# An antibody Fv against sulfurtransferase TusA

The antibody covered a patch of TusA, a sulfurtransferase from Alphaproteobacteria, formed by a cysteine-bearing loop, two helices and a little of the adjoining sheet. All structures here were computed, and each statement about binding is a prediction drawn from scoring a modeled interface, not a measurement.

Target sequence: MAIEIDTKGSNCPTPIIKTKMALKKMETGEEVRVETTDPASIVDFEEFCRATGNTLVESSEEAGVFVFIVRKTA

Starting design: VH: EVQLVQSGAEVKKPGSSVKVSCKASGGSFIETPFSWVRQAPGQGLEWMGAILPILELTNYAQKFQGRVTITADESTSTAYMELSSLRSEDTAVYYCARQAPGSPALAYWGQGTLVTVSS VL: NFMLTQPHSVSESPGKTVTISCTRSSGNIRRSYVQWYQQRPGSAPTTVIYENNKRPSGVPDRFSGSIDSSSNSASLTISGLKTEDEADYYCQSHIGMGLYLVFGGGTKLTVL

Numbering runs sequentially along each chain, without an antibody scheme. Binder residues are marked heavy or light; all others belong to the target.

Initially, heavy CDR1 and CDR2 covered target P13, I17, K20 and M21, while heavy CDR3 met N11 and C12. The light chain reached N11, I16, E61 and the helix from P39 to F48. Each mutant was made from, and compared with, the best design so far, called the working design.

## The N11 loop and its flanking helices

The first mutant combined P to A at heavy position 104 with G to E at light position 98. The proline had rested against target N11, and the glycine had grazed C12. Predicted affinity fell sharply. No reliable pose emerged, so contacts could not explain the loss, though replacing proline or glycine may have reshaped a loop.

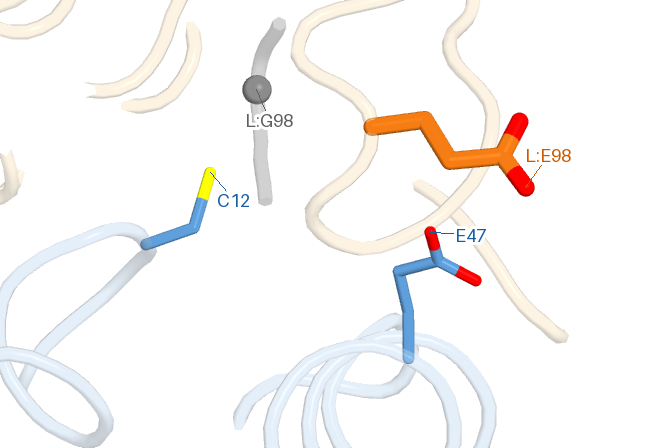
G (gray) to E (orange) at light position 98, laid onto the earlier pose, with target C12 and E47 in blue. Dashes in these pictures mark polar contacts in a single prediction; a bond that most other predictions lack is treated as absent in the text.

Next came I to V at heavy position 54 and P to Q at heavy position 104. The isoleucine had touched target I17 and M21, and the proline N11. This mutant scored far below the working design and could not be placed with confidence. The lost proline, common to both mutants, became a suspect.

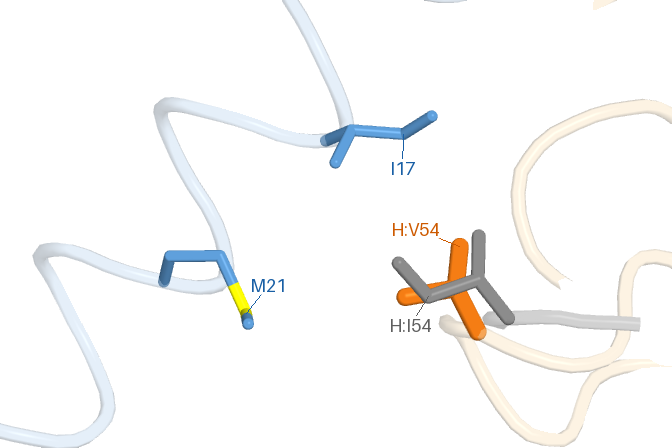
I to V at heavy position 54, beside target I17 and M21.

L to I at heavy position 52 was paired with R to L at light position 31. The leucine had contacted target P13; the arginine had lain against I42 and formed a salt bridge with E61. Predicted affinity was much lower. The binding geometry was uncertain, leaving the lost charge as only one possible cause.

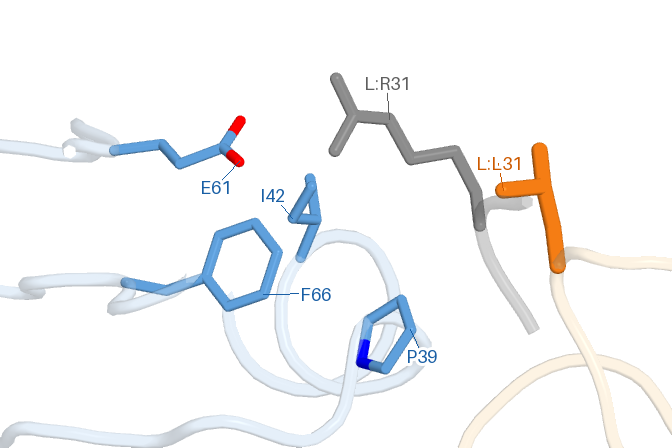
R to L at light position 31, with target P39, I42, E61 and F66.

## The light chain around P39 and D44

Two light-chain mutations followed: Y to H at position 33, where tyrosine had packed against target P39, and G to R at position 96, where glycine had brushed V43 and D44. Predicted affinity rose, and both entered the working design. The histidine kept P39 and hydrogen-bonded to N11, while the arginine lightly touched D44 and E47. A smaller polar ring, a positive charge near acidic residues, or both may have helped.

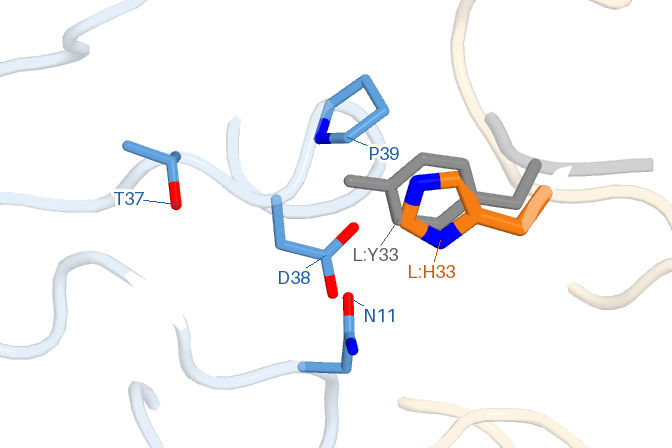
Y to H at light position 33, with target N11, T37, D38 and P39.

E to F at light position 51 came with M to P at light position 97. The glutamate had hydrogen-bonded to target N11; the methionine had contacted I16 and D44, with a backbone hydrogen bond to the latter. The pair was predicted to destabilize the complex greatly. No dependable pose was found, but lost hydrogen bonds were plausible: phenylalanine has no polar side chain, and proline no backbone NH.

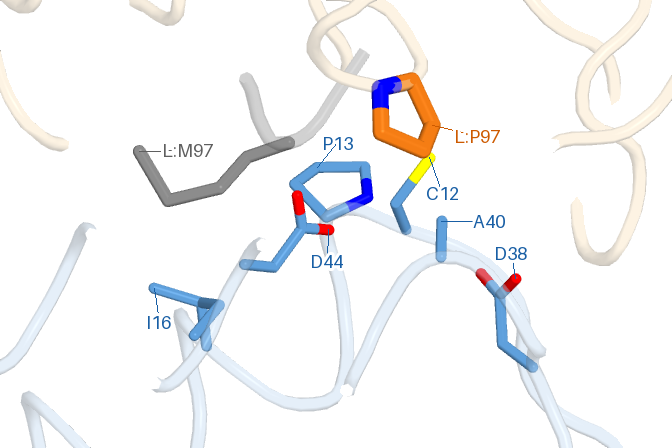
M to P at light position 97, overlaid on the earlier pose near target P13, I16 and D44.

Another mutant carried R to W at light position 31 and E to Y at light position 51. The arginine had engaged target I42, E61 and the A40 backbone, and the glutamate N11. It scored far below the working design. Tryptophan lay against P39, I42 and V43, and tyrosine against N11 and D38, hydrogen-bonding to D38. The added packing apparently could not replace the original polar contacts.

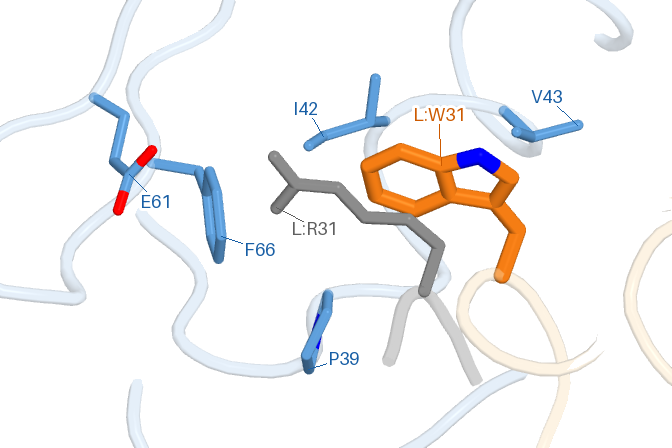
R to W at light position 31, among target P39, I42, V43, E61 and F66.

L to I at heavy position 52 returned alongside R to I at light position 31. The leucine had covered target P13 and I17, and the arginine A40, I42 and E61. Predicted affinity was lower. Heavy I52 kept only P13 and light I31 only the A40 backbone bond, suggesting that isoleucine lacked the reach at one or both sites.

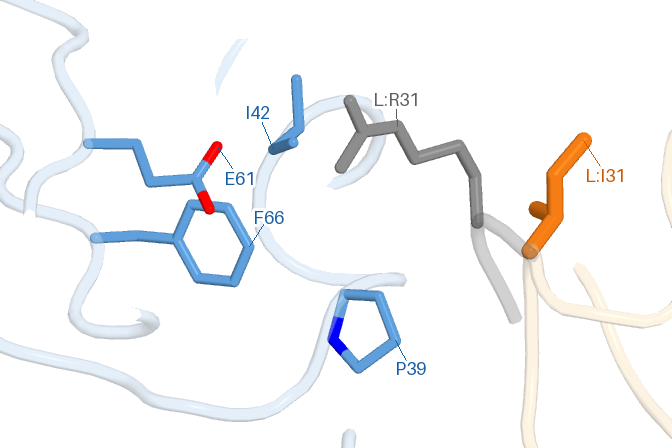
R to I at light position 31, near target P39, I42, E61 and F66.

H to F at light position 94 accompanied M to Q at light position 97. The histidine had skimmed target C12 and A40, while the methionine had held I16 and D44. Predicted affinity was essentially unchanged, and neither mutation was kept. Phenylalanine settled against C12 and A40, and glutamine preserved the methionine's contacts while adding P13. Light R31 lost I42, perhaps offsetting these gains.

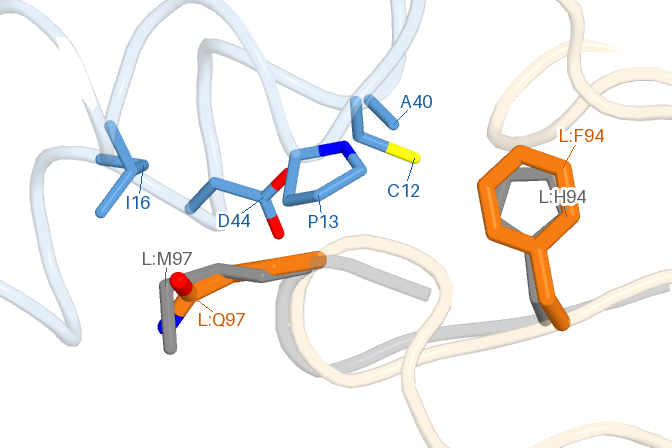
H to F at light position 94 and M to Q at light position 97, with target C12, P13, I16, A40 and D44.

## Both chains around N11, C12 and P13

S to R at heavy position 103 was combined with H to I at light position 33. The serine had just reached target N11; the histidine had hydrogen-bonded to it and touched P39. Predicted affinity fell. The arginine made only glancing contacts, and isoleucine packed against D38 and P39 without bonding to N11. A purely nonpolar side chain may have suited this partly polar spot less well.

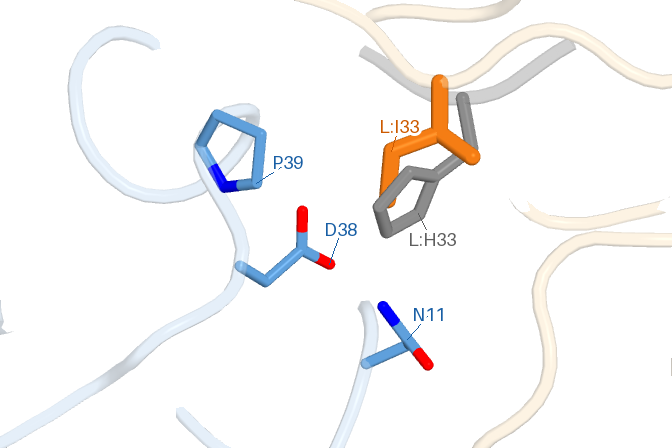
H to I at light position 33, beside target N11, D38 and P39.

P to L at heavy position 104 came with S to A at light position 32. The proline had leaned on target N11, and the serine had brushed P39 and A40. The mutant scored below the working design. Leucine contacted C12 instead, while heavy Q99 and light R31 lost hydrogen bonds to the target backbone. Proline's rigidity may have mattered, though it was never changed alone.

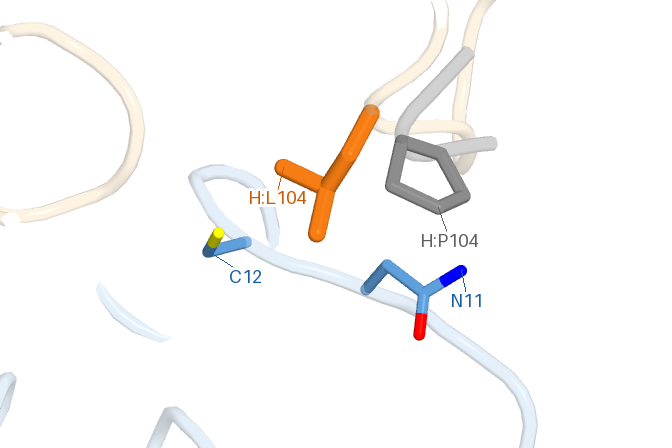
P to L at heavy position 104, with target N11 and C12.

The next pair was L to Y at heavy position 52 and R to M at light position 31. The leucine had met target P13 and I17, and the arginine A40, I42 and E61. These mutations were predicted to destabilize the complex. Tyrosine retained only P13, and methionine touched P39 and I42. Losing I17 or the arginine's polar bonds probably contributed.

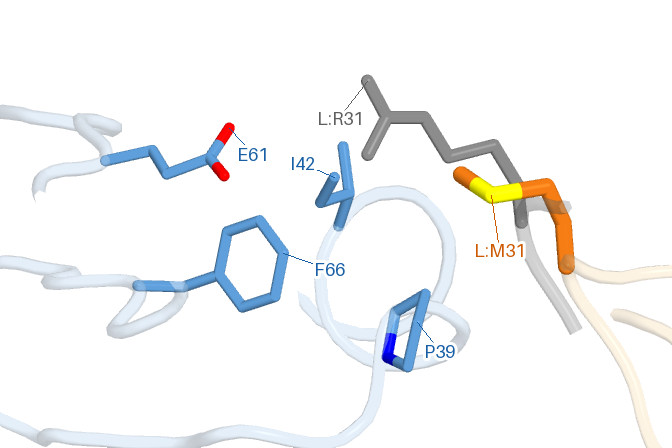
R to M at light position 31, with target P39, I42, E61 and F66.

In the heavy chain, L to M at position 57 joined Q to N at position 99. The leucine had made no lasting target contact, whereas the glutamine had hydrogen-bonded to the C12 backbone. Predicted affinity was higher, and this became the working design. Neither new residue touched the target consistently, but heavy G102 gained a backbone-to-backbone bond with N11, so the benefit may have come indirectly through loop shape.

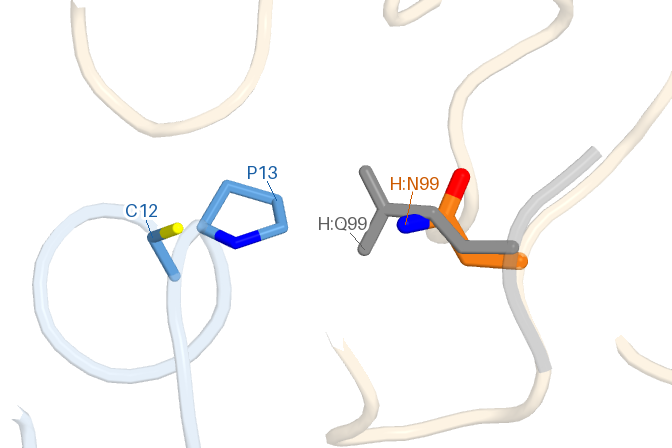
Q to N at heavy position 99, near target C12 and P13.

H to Y at light position 33, a reversion, was paired with I to M at light position 95. The histidine had been resting on target P39, and the isoleucine had no regular partner. Predicted affinity fell. Tyrosine contacted P39 and hydrogen-bonded to N11, methionine grazed D44, and heavy CDR2 gained bonds to K20. These contacts did not explain the decline.

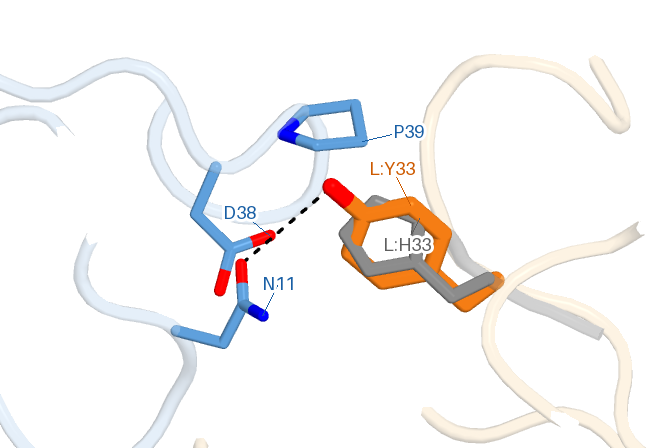
H to Y at light position 33, with target N11, D38 and P39.

G to L at heavy position 102 accompanied R to K at light position 31. The glycine had bonded to target N11 through its backbone, and the arginine had lain against I42. This mutant scored below the working design. Leucine kept the N11 bonds and added S10 and T14, but lysine only skimmed P39 and A40. Lost I42 packing or strain from replacing glycine could have been responsible.

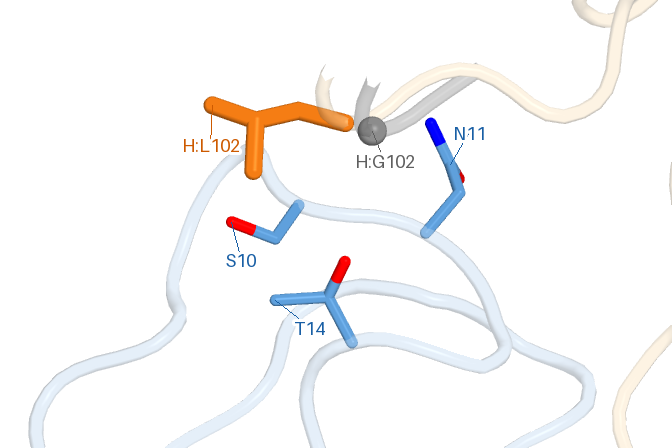
G to L at heavy position 102, among target S10, N11 and T14.

P to I at heavy position 33 came with P to E at heavy position 101. The former proline had touched target P13; the latter had no persistent contact. Predicted affinity rose, and both mutations were kept. Isoleucine stayed on P13, and glutamate found no steady partner. Heavy E31 gained I17, heavy L55 shifted from I17 to I16, and heavy P104 moved from N11 to C12, suggesting that the heavy loops had reseated.

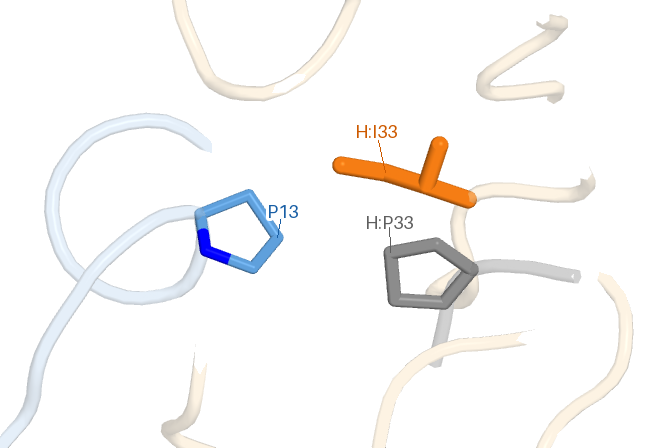
P to I at heavy position 33, beside target P13.

## The whole interface

That mutant was the best overall and scored far above the start, with a moderately confident modeled interface. Its new residues were heavy I33, M57, N99 and E101, and light H33 and R96.

Final design: VH: EVQLVQSGAEVKKPGSSVKVSCKASGGSFIETIFSWVRQAPGQGLEWMGAILPILEMTNYAQKFQGRVTITADESTSTAYMELSSLRSEDTAVYYCARNAEGSPALAYWGQGTLVTVSS VL: NFMLTQPHSVSESPGKTVTISCTRSSGNIRRSHVQWYQQRPGSAPTTVIYENNKRPSGVPDRFSGSIDSSSNSASLTISGLKTEDEADYYCQSHIRMGLYLVFGGGTKLTVL

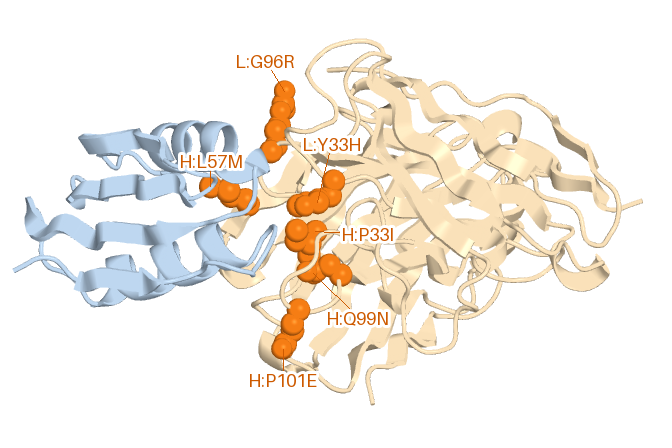
The final complex, with the target pale blue, the binder pale orange and side chains that differ from the start as orange spheres.

The predictions favored aliphatic side chains at heavy positions 33, 52, 54 and 55, covering target P13, I16, I17, K20 and M21. Around N11, C12 and P39, they favored backbone hydrogen bonding from heavy G102, proline at heavy 104, a hydrogen-bonding glutamate at light 51 and histidine at light 33. Light position 97 appeared to need a long, flexible side chain against I16 and a backbone free to bond with D44; methionine and glutamine both provided this.

The predictions disfavored mutants with aromatics at light 51, proline at light 97, or replacements of heavy L52 or P104. Every mutant lacking light R31 also scored lower, although that arginine was not among the final model's main contacts. Extra packing alone did not reliably raise predicted affinity, particularly when polar bonds were lost. Because mutations always came in pairs, each single-position preference remained an inference.